Minibinder design against the Bacteroidales chaperone Skp

The starting design is a helical minibinder of 70 residues that lays its second helix against a largely helical surface of the chaperone protein Skp from Bacteroidales.

Target sequence: MFKKILLAVALALPLSGMAQKFGVVDIESVFQAMPESAAMRAELEETSKKYEDEYQKLSEEVNKLFADFQTIQNDPNTPDAIKERRINEIQERQAKVEQFRNTAMQNIQRLQEQLTMPIQTKLTDAVKSVGAEGGFTFIMPNEQALLLYKGNDVVDVTPQVRAKLGLK

Starting binder sequence: MYLNKEEMIEKLESLLKEIKNSEDSFKLEIEFVKVLNAFKRLYGPNGDEELVKKFKKEYDEIIEEKSKRQ

Co-folded model of the target and the binder:
Amino acid sequence: MFKKILLAVALALPLSGMAQKFGVVDIESVFQAMPESAAMRAELEETSKKYEDEYQKLSEEVNKLFADFQTIQNDPNTPDAIKERRINEIQERQAKVEQFRNTAMQNIQRLQEQLTMPIQTKLTDAVKSVGAEGGFTFIMPNEQALLLYKGNDVVDVTPQVRAKLGLK
Amino acid sequence: MYLNKEEMIEKLESLLKEIKNSEDSFKLEIEFVKVLNAFKRLYGPNGDEELVKKFKKEYDEIIEEKSKRQ
Repeated sequence: MFKKILLAVALALPLSGMAQKFGVVDIESVFQAMPESAAMRAELEETSKKYEDEYQKLSEEVNKLFADFQTIQNDPNTPDAIKERRINEIQERQAKVEQFRNTAMQNIQRLQEQLTMPIQTKLTDAVKSVGAEGGFTFIMPNEQALLLYKGNDVVDVTPQVRAKLGLK
Repeated sequence: MYLNKEEMIEKLESLLKEIKNSEDSFKLEIEFVKVLNAFKRLYGPNGDEELVKKFKKEYDEIIEEKSKRQ
């Protein structure tokens, strides 16, 4: 008798919370659509162009020093000490160009990280808000290479995330 | 504009080849860094960190080799 009552009570328990709600979102599509992303790409392109122009200028200065040296390289009327000083100048200028190249690369990388961080945070916060308001258990990136199967009841929340961000 | 994962990998591989074969590769190097940073952001946390490290190592080796030829 006692075992039959315990089994009946166990069978009467928890039918609640059986339906879970799952979402997917196209993160990169949303990220690229955000006006902050266009502003970031423009700033990165402008900054990159400035570094490219300066690098070209510095490289041209080295090329000119080398060309000028070639005009005296085999000239017996030019003292060896002058030729040596010109070679040293070329080498020093090449080292400064290489230092500029390395600094420019580090600065571009840092700028990209700095500009990306707040955009990614804003996007992630929008996804969290959509998830909470819609009662989702979780929302995943809609990445075909990682998501082998997606059932008919999985919700694509990309439009809701776009709306939360004020996008079309 | 939007590159999927495989397209980004192809772009990174193409840029490394062009950088290796070019005397003046500074503009290509900037593009590589930008694409690699985007790839790292999207796929590094999702189990592709080793591929990010592989691209960075190959890039560093190419740049070191080119600097020695000057």

At one end of that helix, binder Phe26 sits among target Tyr51, Glu52, Tyr55, Arg101, Ala104 and Met105, and binder Glu29 forms a salt bridge with target Arg101. In the middle, binder Ile30, Val33, Lys34 and Asn37 meet the target stretch from Met105 to Gln112. Farther along, binder Arg41 reaches target Thr116 and Gln120, while binder Tyr2 and Leu42 lie against target Glu28.

All structures and outcomes here come from computation, and no affinity is measured. Every mutation is in the binder, and each trial is built on and compared with the best design so far.

Trial 1 puts tryptophan in place of Phe26, isoleucine in place of Asn37 and serine in place of Tyr43. The modelled interaction gets weaker. The tryptophan keeps the phenylalanine's neighbours, but the isoleucine cannot make the asparagine's hydrogen bond to target Gln112, and the small serine gives up the tyrosine's contact with target Glu143. Either loss could contribute, and the starting design stays.

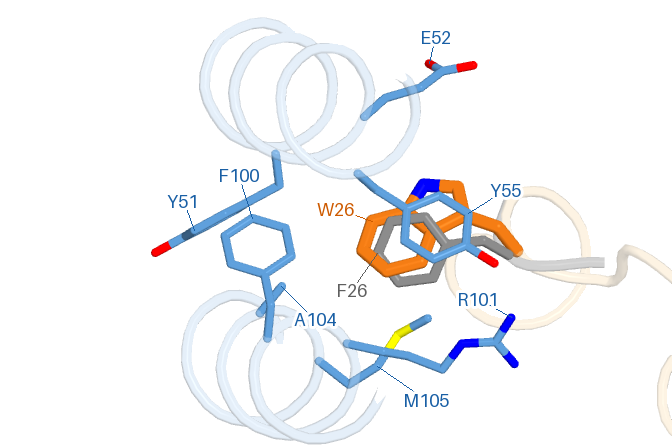
Tryptophan in place of Phe26 near target Tyr51, Tyr55, Arg101 and Met105, with the old side chain gray, the new one orange and target residues blue. The close-ups each come from a single predicted structure, whose polar contacts are dashed; the discussion ignores those that don't recur across predictions.

Trial 2, with aspartate in place of Ser25 and proline in place of Glu29, is much less likely to bind, by the model. No reliable placement of the binder emerges. The serine only grazed target Arg101, whereas the glutamate formed a salt bridge with it. Proline removes that charge and lacks the backbone NH a helix needs, so it is the likelier cause.

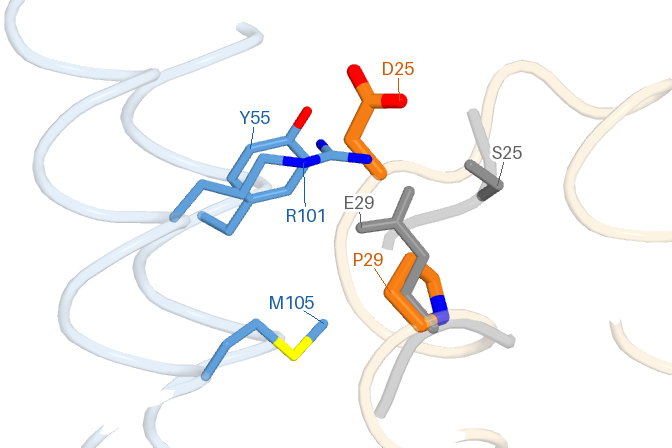
Proline in place of Glu29 and aspartate in place of Ser25, overlaid on the earlier pose beside target Tyr55, Arg101 and Met105.

Trial 3 brings valine in place of Tyr2, methionine in place of Leu3 and histidine in place of Ala38. Together they are predicted to stabilize the complex. The valine touches target Ser29 and Gln32 as well as Glu28, while position 3 has no lasting contact either way. The alanine scarcely reached target Gln112, but the longer, polar histidine rests against target Glu28 and hydrogen bonds to it. All three mutations are carried forward, with the credit undivided.

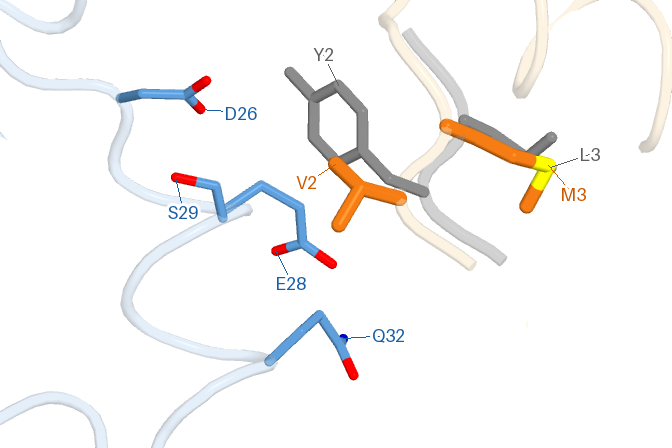
Valine in place of Tyr2 and methionine in place of Leu3, with target Glu28, Ser29 and Gln32.

Trial 4 has tyrosine in place of Val2, tryptophan in place of Phe26 and arginine in place of Asn37. The modelled interaction gets much weaker, and the binder's position becomes uncertain. Every new side chain is larger, and arginine may be too long to reproduce the asparagine's hydrogen bond to target Gln112. Without a dependable structure, that remains a guess.

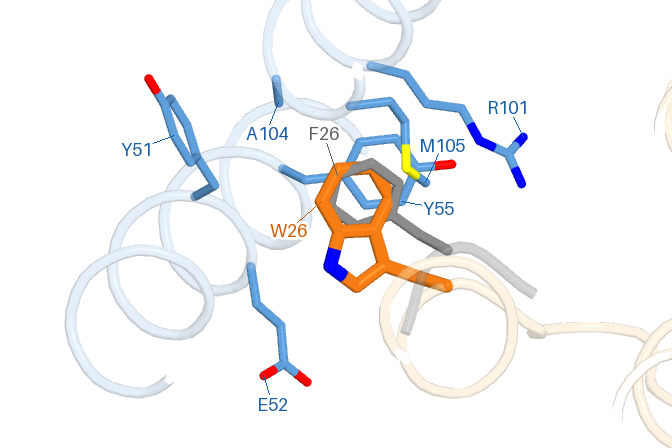
Tryptophan in place of Phe26, with target Tyr51, Glu52, Tyr55 and Met105.

Trial 5 uses threonine in place of Val2 and glutamate in place of Lys27, and is predicted to destabilize the complex. The threonine loses the valine's contact with target Gln32. Position 27 still lies against target Glu52, but now brings a negative charge to it, so repulsion is a plausible cost.

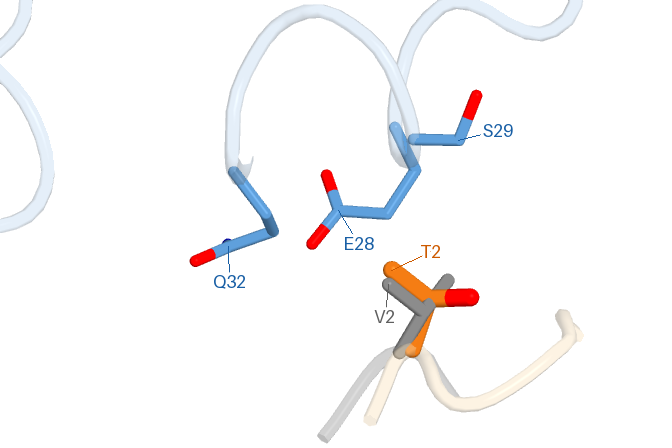
Threonine in place of Val2, with target Glu28, Ser29 and Gln32.

In trial 6, tyrosine in place of Val2, leucine in place of Met3 and isoleucine in place of Lys34 make the design more likely to bind, by the model. The restored tyrosine adds a hydrogen bond to target Asp26, and the leucine just brushes target Glu28. The isoleucine gives up the lysine's hydrogen bond to target Ser48, but lies against target Ile108 and Gln112 and keeps the backbone hydrogen bond to the latter. A branched hydrocarbon may suit this partly nonpolar patch. Elsewhere, binder Lys5 gains a salt bridge with target Glu143. This becomes the best design so far, differing from the start only by Ile34 and His38.

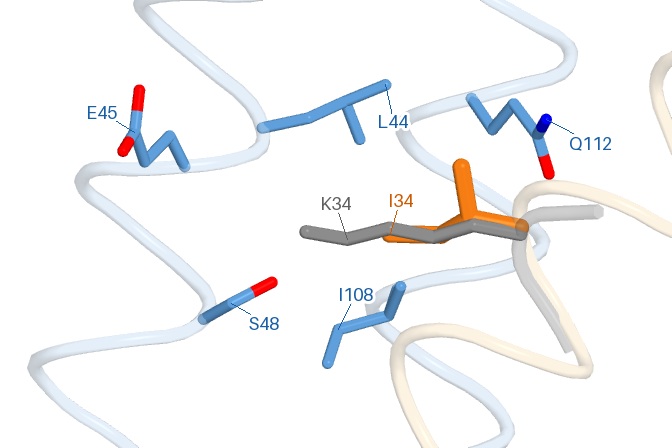
Isoleucine in place of Lys34, with target Leu44, Ser48, Ile108 and Gln112.

Trial 7 places tyrosine in place of Phe26, glutamine in place of Asn37 and tryptophan in place of Asp48. The prediction is a strongly destabilized complex. Each new residue makes hydrogen bonds, to the target's Arg101 backbone, Gln109 backbone and Glu143 respectively, and a like-charge pairing with target Glu143 disappears. However, the tyrosine leaves target Tyr51 and Glu52, binder Ile30 leaves target Ile108, and binder His38 no longer rests on target Glu28. The added bonds apparently do not repay the lost packing.

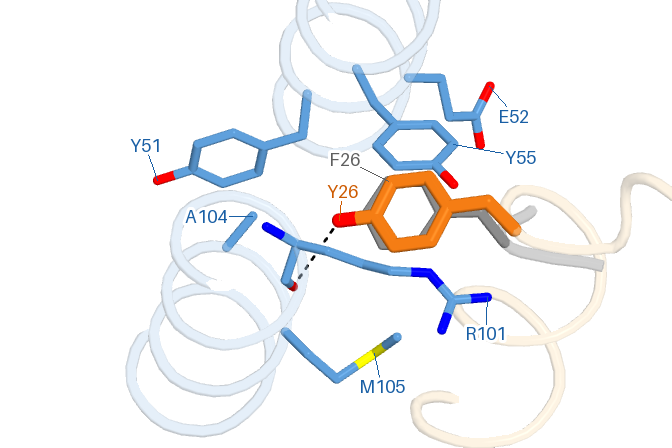
Tyrosine in place of Phe26, with target Tyr51, Tyr55, Arg101 and Met105.

With glutamate in place of Lys5 and lysine in place of Phe26, trial 8 is far less likely to bind, by the model. It yields no trustworthy arrangement. The glutamate reverses the charge that paired with target Glu143, and the lysine would put a positive charge among target Tyr55, Met105 and the positive Arg101. Both changes look costly.

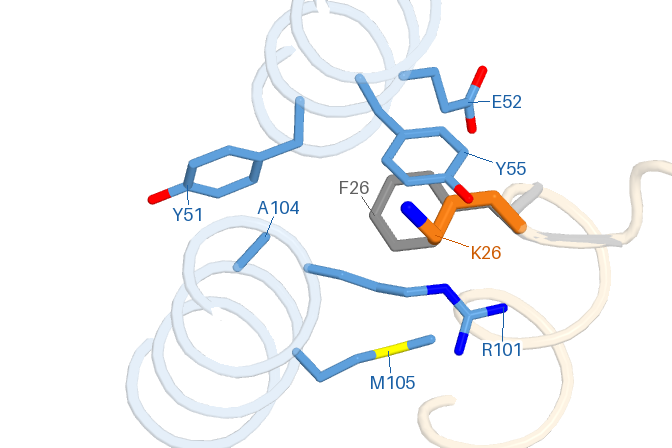
Lysine in place of Phe26, superimposed on the earlier pose among target Tyr51, Tyr55, Arg101 and Met105.

Trial 9 combines aspartate in place of Lys27, arginine in place of Glu29 and glutamine in place of Tyr43. The modelled interaction weakens sharply, and the binder finds no convincing position. In the earlier arrangement, the aspartate would face target Glu52 and the arginine target Arg101, both probably repulsive pairings. The ring that lay on target Glu143 is also gone.

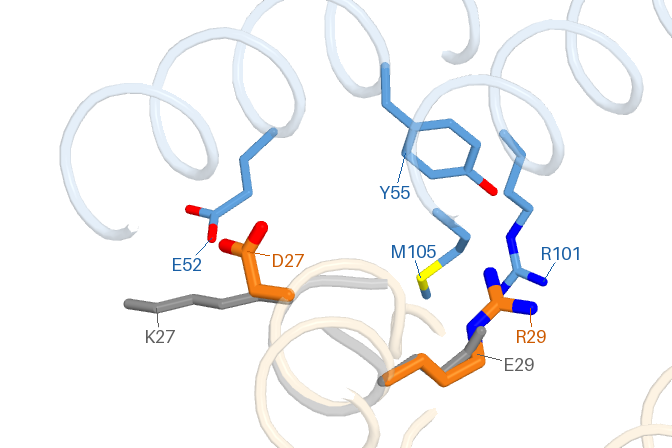
Aspartate in place of Lys27 and arginine in place of Glu29, overlaid on the earlier pose near target Glu52 and Arg101.

Trial 10 introduces valine in place of Tyr2, methionine in place of Phe26 and threonine in place of Tyr43, which are predicted to destabilize the complex. The valine retains only target Gln32, the methionine loses target Glu52 and Met105, and the threonine has no regular partner. Binder Lys5 also loses its salt bridge, so the cost may be spread across the interface.

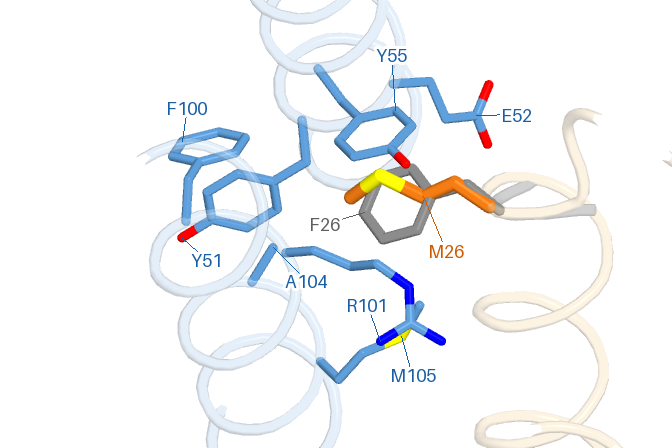
Methionine in place of Phe26, with target Tyr51, Tyr55, Arg101 and Met105.

Trial 11, with threonine in place of Ile34 and glutamate in place of Arg41, gives a weaker modelled interaction. The threonine keeps the backbone hydrogen bond to target Gln112 but loses the packing on that residue and on Ile108. The glutamate still touches target Thr116 but no longer Gln120. Both side chains may simply be too short.

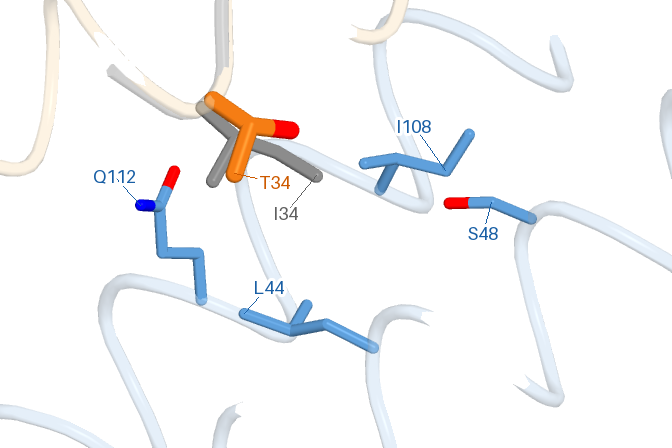
Threonine in place of Ile34, with target Leu44, Ile108 and Gln112.

Trial 12 has serine in place of Asn37 and tyrosine in place of Arg41. By the model, it is less likely to bind. The local contacts do not explain this, since the serine still hydrogen bonds to target Gln112 and the tyrosine adds target Phe31 to Thr116 and Gln120. Losses elsewhere may matter, as binder Tyr2 parts from target Asp26 and Ser29, and binder Ile30 from target Ile108.

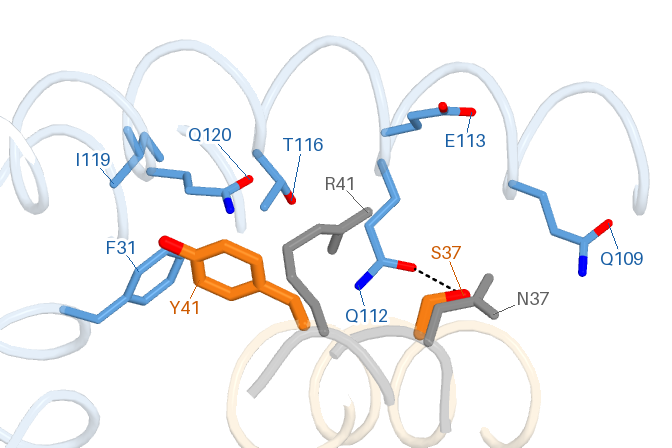
Tyrosine in place of Arg41 and serine in place of Asn37, with target Phe31, Gln112, Thr116 and Gln120.

In trial 13, tyrosine in place of Met8, asparagine in place of Phe26 and alanine in place of Glu29 are predicted to destabilize the complex severely. The binder adopts a different pose, with the asparagine hydrogen bonding to target Asn63 and the alanine against target Phe66. The tyrosine lacks the methionine's contact with target Glu28. Removing both the nonpolar ring and the salt bridge to target Arg101 probably frees this end of the helix.

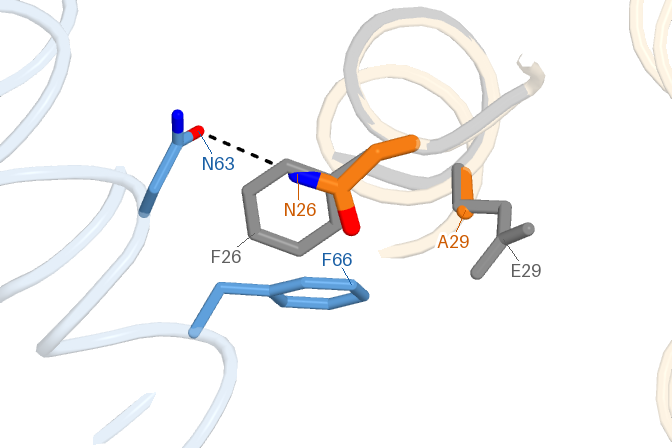
Asparagine in place of Phe26 and alanine in place of Glu29 near target Asn63 and Phe66, with the old binder laid onto the new pose.

Trial 14 puts arginine in place of both Met1 and Tyr2, and tyrosine in place of Lys27. The modelled interaction is much weaker. Position 1 goes from marginal contact to none that persists, and position 27 stays against target Glu52. The arginine at position 2 keeps target Gln32 but loses Asp26, Glu28 and Ser29, and comes close to the like charge of target Arg162. Binder His38 also lets go of target Glu28, suggesting that this whole corner is disturbed.

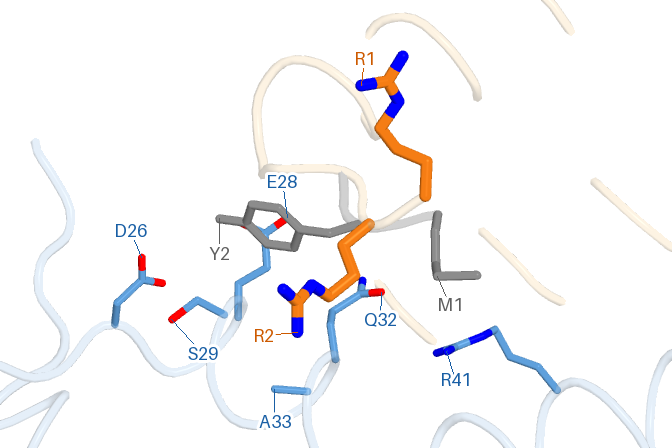
Arginine in place of Met1 and Tyr2, with target Asp26, Glu28, Gln32 and Arg41.

Trial 15 carries histidine in place of Ser25, glutamine in place of Arg41 and phenylalanine in place of Tyr43, and is less likely to bind, by the model. The histidine makes no sustained contact, while the phenylalanine touches target Glu28 as well as Glu143. The glutamine falls short of target Gln120, and binder His38 loses its hydrogen bond to target Glu28. These losses may outweigh the gains.

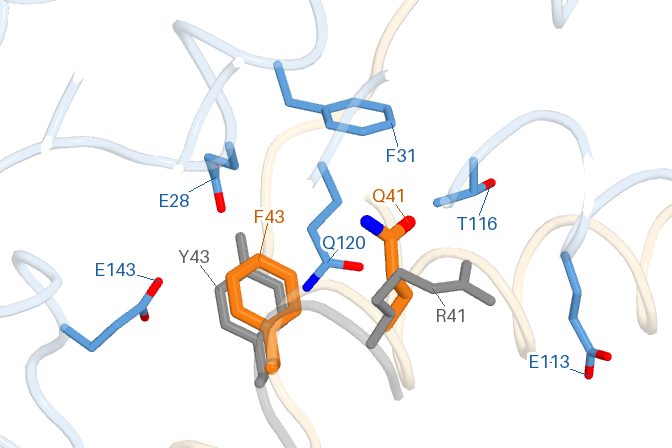
Glutamine in place of Arg41 and phenylalanine in place of Tyr43, with target Glu28, Thr116, Gln120 and Glu143.

Trial 16 sets leucine in place of Phe26 and phenylalanine in place of Leu42. The modelled interaction gets stronger. The leucine covers less of the target than the ring did, but keeps Tyr55 and Met105. The new phenylalanine stays on target Glu28 and exchanges Ile27 for the aromatic Phe31. Nearby, binder His38 gains target Gln32, and binder Tyr43 hydrogen bonds to target Glu28. A better fit in this corner may explain the gain, though neither mutation is tested alone. Both are carried forward.

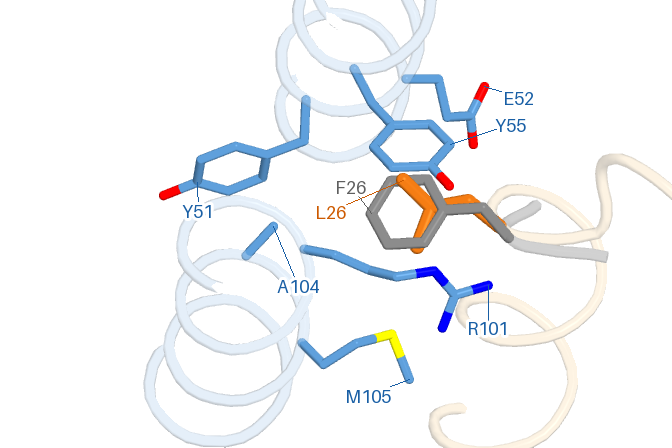
Leucine in place of Phe26, with target Tyr51, Tyr55, Arg101 and Met105.

Trial 17, with serine in place of Glu29, proline in place of Val33 and lysine in place of Tyr43, is predicted to destabilize the complex greatly. No credible binding mode results. Serine removes the charge facing target Arg101, and proline probably distorts the helix where valine met target Met105 and Gln109. Lysine discards the ring that lay against target Glu28 and Glu143.

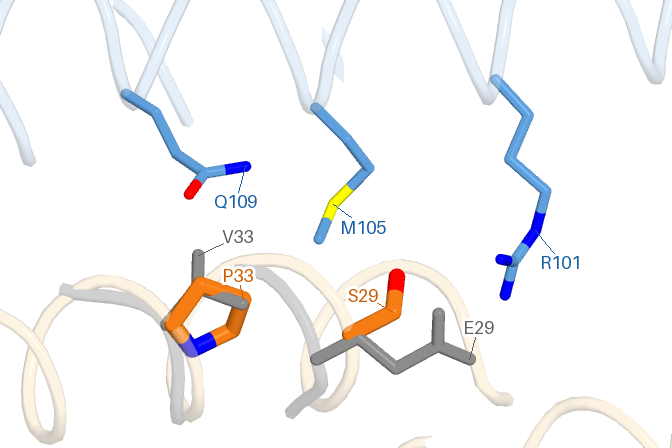
Proline in place of Val33 and serine in place of Glu29, superimposed on the earlier pose by target Arg101, Met105 and Gln109.

Trial 18 uses leucine in place of Asn37 and phenylalanine in place of Arg41. The design is much less likely to bind, by the model. Both side chains keep their neighbours, but neither can hydrogen bond, so the asparagine's bonds to target Gln109 and Gln112 and the arginine's to target Gln120 vanish. Covering these amides without polar partners is probably unfavorable.

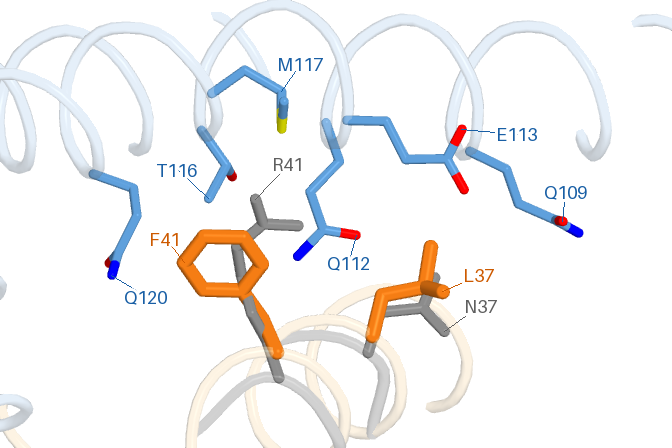
Phenylalanine in place of Arg41 and leucine in place of Asn37, with target Gln109, Gln112, Thr116 and Gln120.

The best design overall comes from trial 16. It differs from the start by Leu26, Ile34, His38 and Phe42, has a confidently modelled interface, and is predicted to be far more likely to bind.

Final binder sequence: MYLNKEEMIEKLESLLKEIKNSEDSLKLEIEFVIVLNHFKRFYGPNGDEELVKKFKKEYDEIIEEKSKRQ

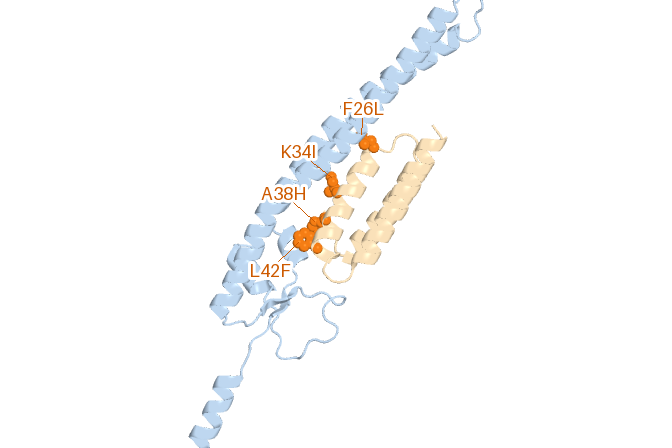
The final complex, with the target pale blue, the binder pale orange and the side chains that differ from the start as orange spheres.

Every trial changes several residues, so preferences at individual positions are inferences. The predictions favor an unbroken helix with nonpolar side chains at binder positions 26, 30, 33 and 34, covering target Tyr55, Met105, Ile108 and Leu44. Leucine or phenylalanine serves at 26, and isoleucine at 34. At the far end, they favor binder His38, Phe42 and Tyr43 around target Glu28, with the histidine and phenylalanine also meeting target Phe31.

The predictions also favor specific polar partners: binder Glu29 for target Arg101, binder Asn37 for target Gln109 and Gln112, and binder Arg41 for target Gln120. Every variant replacing one of these fares worse in the model, as does every variant replacing binder Tyr43. The changes they argue against are proline in the contact helix, tryptophan or polar residues at binder position 26, acids facing target Glu52 or Glu143, and arginine facing target Arg101 or at the binder's amino terminus.